Engineer: The surface in question is a patch of strands and neighboring loops on a bacterial hydrogenase formation chaperone of the HypC/HybG/HupF family.

The target sequence is MCLAVPAKIVAIEADTATIDVDGVRRPVNVSLVRDPKVGEYVIVHAGFAIQKWSESDVDEWRKIQEEMHSLE

The starting nanobody, numbered sequentially rather than by an antibody scheme, is QVQLQESGGGLVQAGGSLRLSCAASGRTSSLFLMGWFRQAPGKEREFVAAIIWGIDRTNYADSVKGRFTISRDNAKNTVYLQMNSLKPEDTAVYYCAAADEDNSGGTFDYWGQGTQVTVSS

Predicted complex (target, then binder):
């Protein structure tokens, strides 16, 4: 299942960030997002961060995930 | 199996404008991202601008923001870079680059040969 999951930036070196998704860490290219910072969330596609999400965007996403589980 | 061909480079006076084009051909259906980089003599290649298919997102280097505009013609698989208010420091070889969504490496998979832009003072 391919889901758009926000990934937390935990480290940045030049144009490469390390992201964390549920304890799994991987590199991502952040050259497409403005002013990336550790602690921010991004949406990743094909190894690129393509959008930054605010904490409210992440909270909204979590609410949607909980609603999807309640429909099972 | 994607080929990128730049055009539109040349000599222009400071304060002038120039429009670069990059046409993609070949197996372009999985491209999701195209953009521009530039390299001045003796300097490392630097990001200029990019546009992402489908979500209408653009991004620019701080040094060109407000002066350059990237756009796409979906019907032609062509990306444009409109460069206004050009400065001598914009002098460089400009490269078109594209990324394939099937590659998860976070790299630009395809590059053009480059087109020279020279801005005289």

What kind of evidence do we have?

Analyst: Every structure is predicted and every outcome comes from comparing modelled interfaces, so nothing is measured.

Engineer: The first round makes two replacements in the binder, F32A in CDR1 and G106P in CDR3. What happens?

Analyst: The pair ranks better and becomes the parent sequence. The starting design has no reliable placement, but now P106 rests against target T16, P27, V28 and N29, with a backbone hydrogen bond to N29. Binder A32 grazes target H45 and A46. Proline may stiffen the loop and alanine may relieve crowding, though their effects cannot be separated.

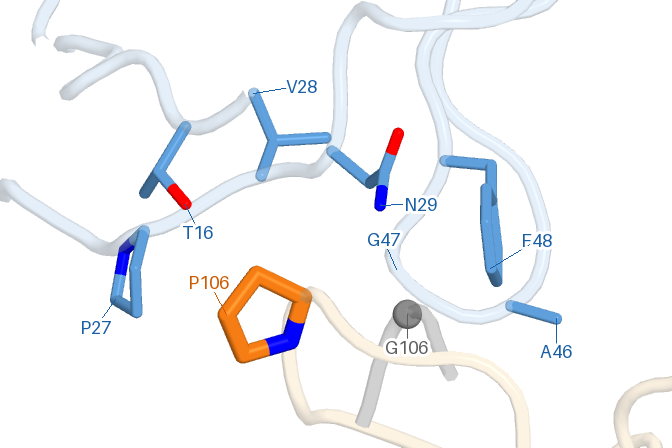
G106P near target T16, P27, V28 and N29, with the old side chain gray, the new one orange and target residues blue. The close-ups each come from a single predicted structure, whose polar contacts are dashed; some don't hold up in repeat predictions, and the text doesn't count them.

Engineer: What about G105E, in CDR3?

Analyst: It is predicted to be tolerated without gain, so the parent stays. Glycine skims target A46 and G47, whereas glutamate finds no lasting partner. Nearby contacts shift, with binder P106 trading target T16 for G47.

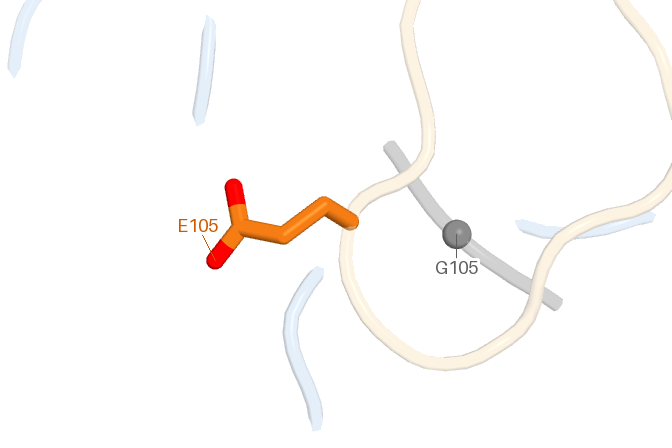
G105E, with no target residue near enough to draw.

Engineer: And L33T, I52T, G105Y and P106S together?

Analyst: They rank far worse and are dropped. In the parent, L33 meets target F48, and I52 in CDR2 meets target H45 and I50. The variant cannot be placed reliably, perhaps because polar side chains replace these nonpolar ones and the proline.

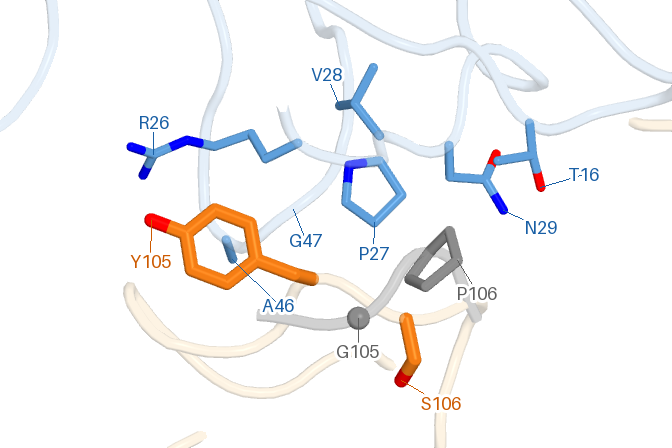
P106S and G105Y overlaid on the parent's pose, near target T16, P27, V28 and N29.

Engineer: How do S104R and F108Y fare in CDR3?

Analyst: They are computed to be unfavorable and are not kept. S104 brushes target P27 and G47, and F108 lies against target F48. The variant's position is uncertain, so I can only suggest that arginine's bulk or tyrosine's hydroxyl fits poorly.

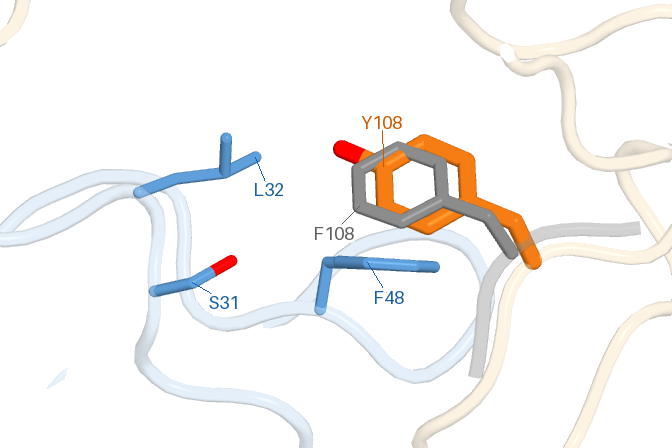
F108Y near target S31, L32 and F48.

Engineer: What does I52L do alone?

Analyst: It ranks worse, so isoleucine stays. The parent's contacts with target H45 and I50 give way to an unreliable placement. Leucine is the same size but branches farther from the backbone, which suggests that shape matters here.

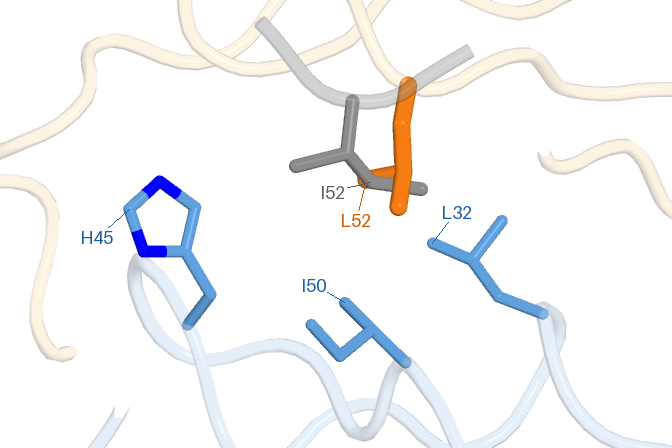
I52L near target L32, H45 and I50.

Engineer: Next, A32M with P106Y?

Analyst: This pair is predicted to be severely damaging and is discarded. No dependable pose remains. Methionine may crowd target H45, and tyrosine may not fit proline's place beside target P27, V28 and N29.

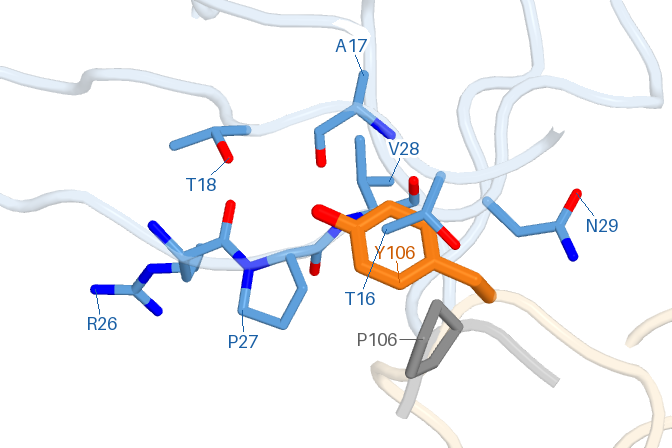
P106Y overlaid on the parent's pose, near target T16, P27, V28 and N29.

Engineer: And A32S with D100N?

Analyst: The ranking is about level, leaving the parent in place. Serine touches and hydrogen bonds to target H45, while binder position 100 only grazes target A46 with either side chain. The added bond brings no evident net gain.

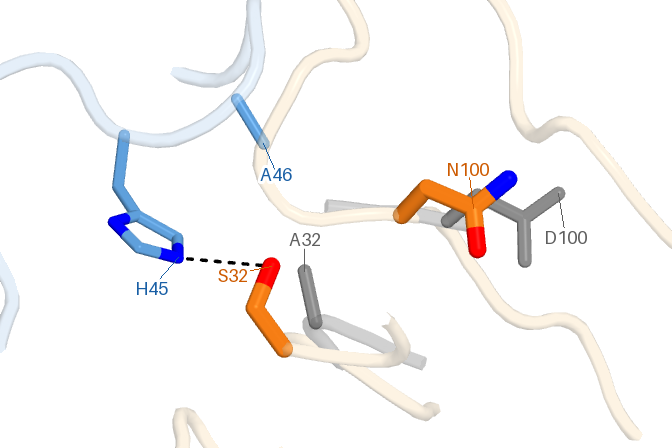
A32S and D100N near target H45 and A46.

Engineer: What comes of A99V in CDR3?

Analyst: It is predicted to boost binding and enters the parent sequence. Both residues contact target F48, but valine's extra methyl groups probably cover the aromatic ring more fully.

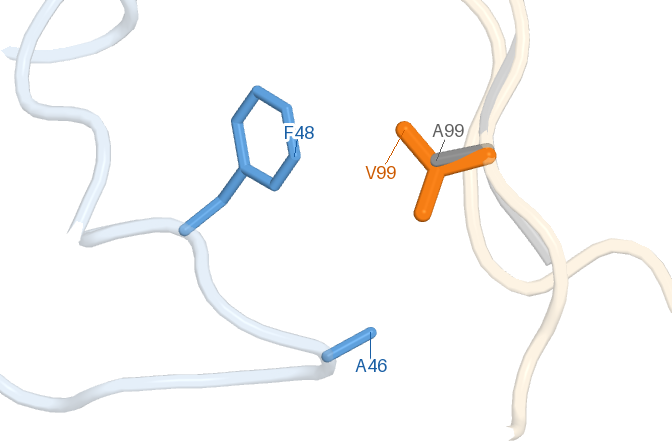
A99V near target A46 and F48.

Engineer: What about D100Y and F108W?

Analyst: They rank worse and are left behind. Tyrosine still only skims target A46, and tryptophan retains contact with target F48. Elsewhere, binder F47 loses target S31, binder A50 loses target L32, and binder N59 loses its hydrogen bond to the target I50 backbone. The added bulk may shift the nanobody.

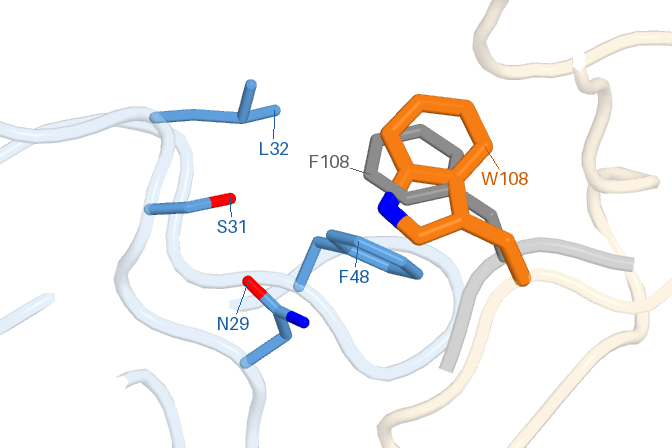
F108W near target N29, S31, L32 and F48.

Engineer: How about R57Q in CDR2 with T107E in CDR3?

Analyst: This round is computed to be favorable, and both are carried forward. Glutamine keeps arginine's hydrogen bond to the target I50 backbone and its contact with target Q51, while adding a hydrogen bond to Q51. Binder position 107 remains at the fringe of target F48. The new bond is a plausible cause, but neither replacement is isolated.

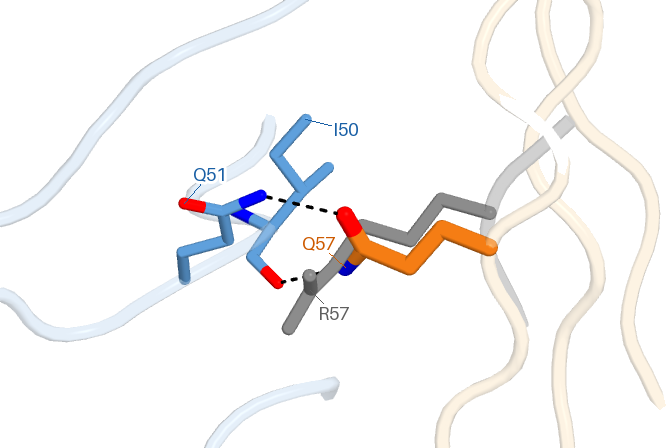
R57Q near target I50 and Q51.

Engineer: And I52F with N59P, both in CDR2?

Analyst: They rank far worse, and the parent stands. Phenylalanine reaches target L32 and H45 as well as I50. However, proline cannot make asparagine's hydrogen bonds to the backbone of target L32 and I50, and binder Q57 also loses its bond to I50. Those losses may outweigh the wider contact.

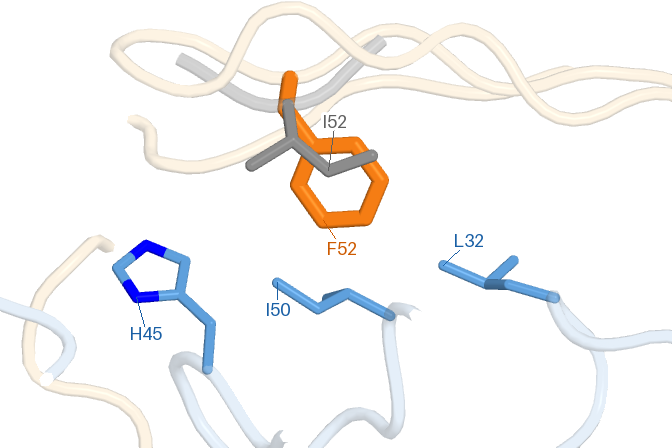
I52F near target L32, H45 and I50.

Engineer: What happens with L33I, W53L, G54R and T58R?

Analyst: The set is predicted to be advantageous and becomes the parent sequence. Isoleucine keeps leucine's contacts with target L32 and F48, and the three CDR2 positions have no steady partner before or after. Binder K65 is no longer close to target R34, possibly easing repulsion between positive charges. The contacts do not single out a cause.

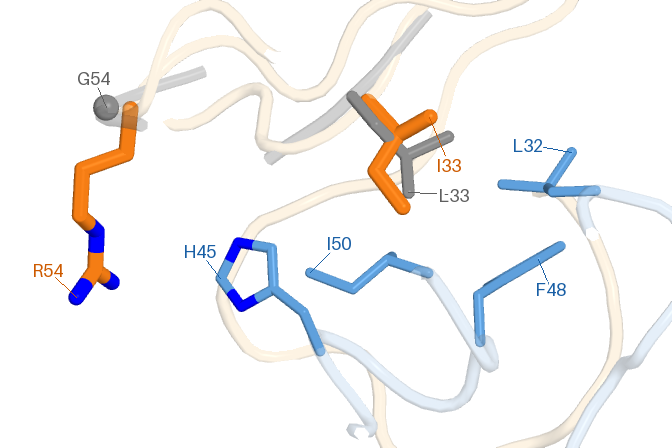
L33I and G54R near target L32, H45, F48 and I50.

Engineer: Then A32T with V99I?

Analyst: These are predicted to diminish binding and are not adopted. Threonine adds a hydrogen bond to target H45, and I99 still meets target F48. But binder I33 loses F48, N103 loses its bond to the target A46 backbone, and P106 loses target V28. Slightly larger side chains may displace their neighbors.

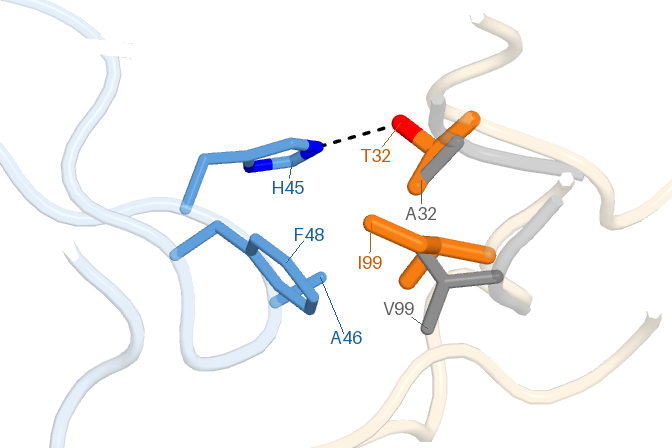
A32T and V99I near target H45, A46 and F48.

Engineer: What about R54I and G105S?

Analyst: They are computed to be roughly neutral, so the parent is unchanged. Isoleucine gains a faint touch on target H45, and serine, like glycine, skims target A46, G47 and F48. Binder K65 is again near target R34, without an evident net cost.

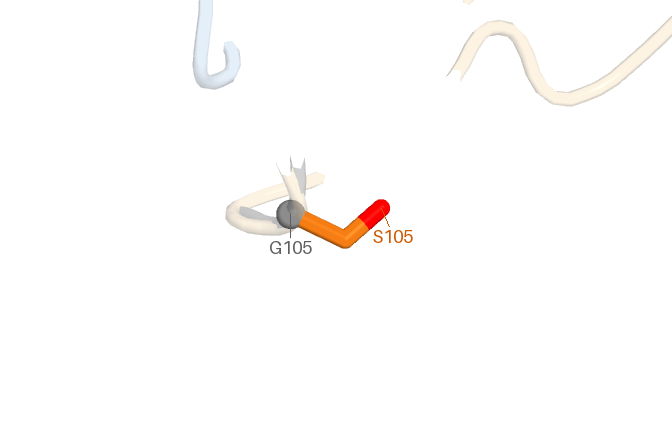
G105S, with no target residue close enough to show.

Engineer: And A50W, R54Q, G105Y and P106I?

Analyst: The combination ranks far worse and is set aside, with no trustworthy placement. Binder A50 sits against target L32, where tryptophan may lack room, and the proline beside target N29 is gone. Any of the four could contribute.

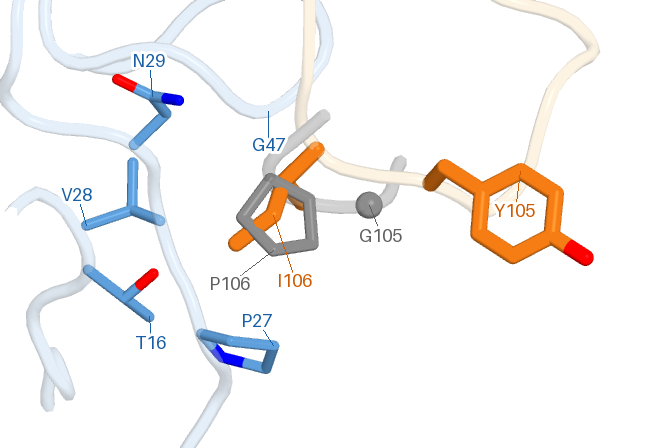
P106I and G105Y near target T16, P27, V28, N29 and G47.

Engineer: How do I52M, V99I, S104V and P106E fare?

Analyst: They are computed to be strongly unfavorable and are not retained. The pose again becomes uncertain. Glutamate brings charge to proline's site by target P27 and V28, while the side chains facing target I50 and F48 also change. Every variant that replaces P106 ranks far worse, though each carries other replacements.

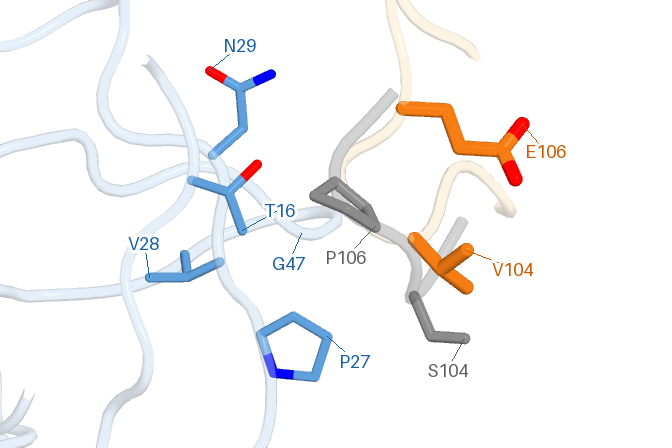
P106E and S104V near target T16, P27, V28, N29 and G47.

Engineer: And I52V by itself?

Analyst: It is predicted to be tolerated, ranking about the same, so isoleucine remains. Valine preserves the contact with target I50. Like isoleucine and unlike leucine, it branches next to the backbone, which may be the shape this site prefers.

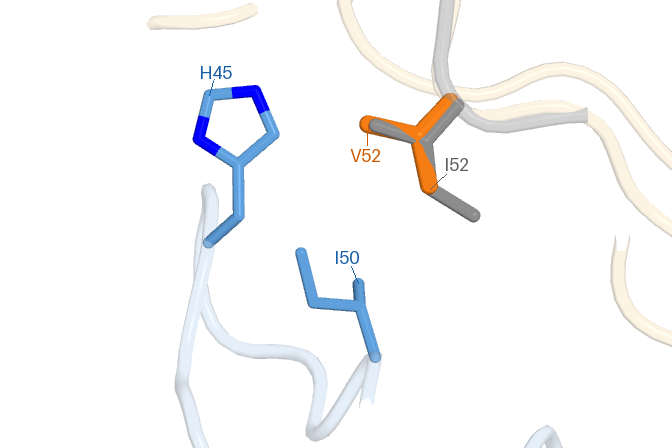
I52V near target H45 and I50.

Engineer: Which design comes out best overall?

Analyst: It is the parent sequence carrying F32A, L33I, W53L, G54R, R57Q, T58R, A99V, G106P and T107E. It ranks far better than the start, and its interface is predicted with confidence.

Its sequence is QVQLQESGGGLVQAGGSLRLSCAASGRTSSLAIMGWFRQAPGKEREFVAAIILRIDQRNYADSVKGRFTISRDNAKNTVYLQMNSLKPEDTAVYYCAAVDEDNSGPEFDYWGQGTQVTVSS

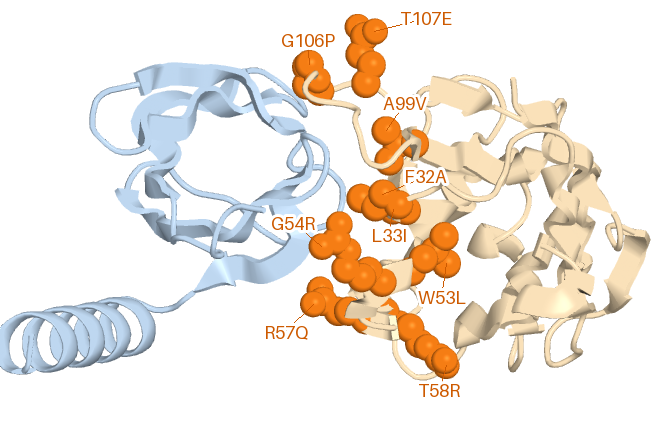
The whole final complex, with the target pale blue, the binder pale orange and side chains that differ from the start as orange spheres.

Engineer: So what does this target want from a binder?

Analyst: The predictions favor well-fitted nonpolar side chains. Binder I33, V99 and F108 surround target F48, while binder I33, F47 and A50 meet target L32. Isoleucine or valine at binder position 52 suits target I50, and alanine or serine at 32 suits target H45. Proline is favored at 106, against target T16, P27, V28 and N29.

Polar side chains secure this arrangement. Binder Q57 and N59 hydrogen bond to the target backbone at I50, with Q57 also reaching Q51 and N59 reaching L32. Binder N103 bonds to the target A46 backbone, and framework D62 forms a salt bridge with target R34.

The predictions argue against leucine at binder position 52. Less directly, since these replacements come in groups, they discourage losing P106 or N59 and adding bulk at 32, 50 or 108, or beyond valine at 99.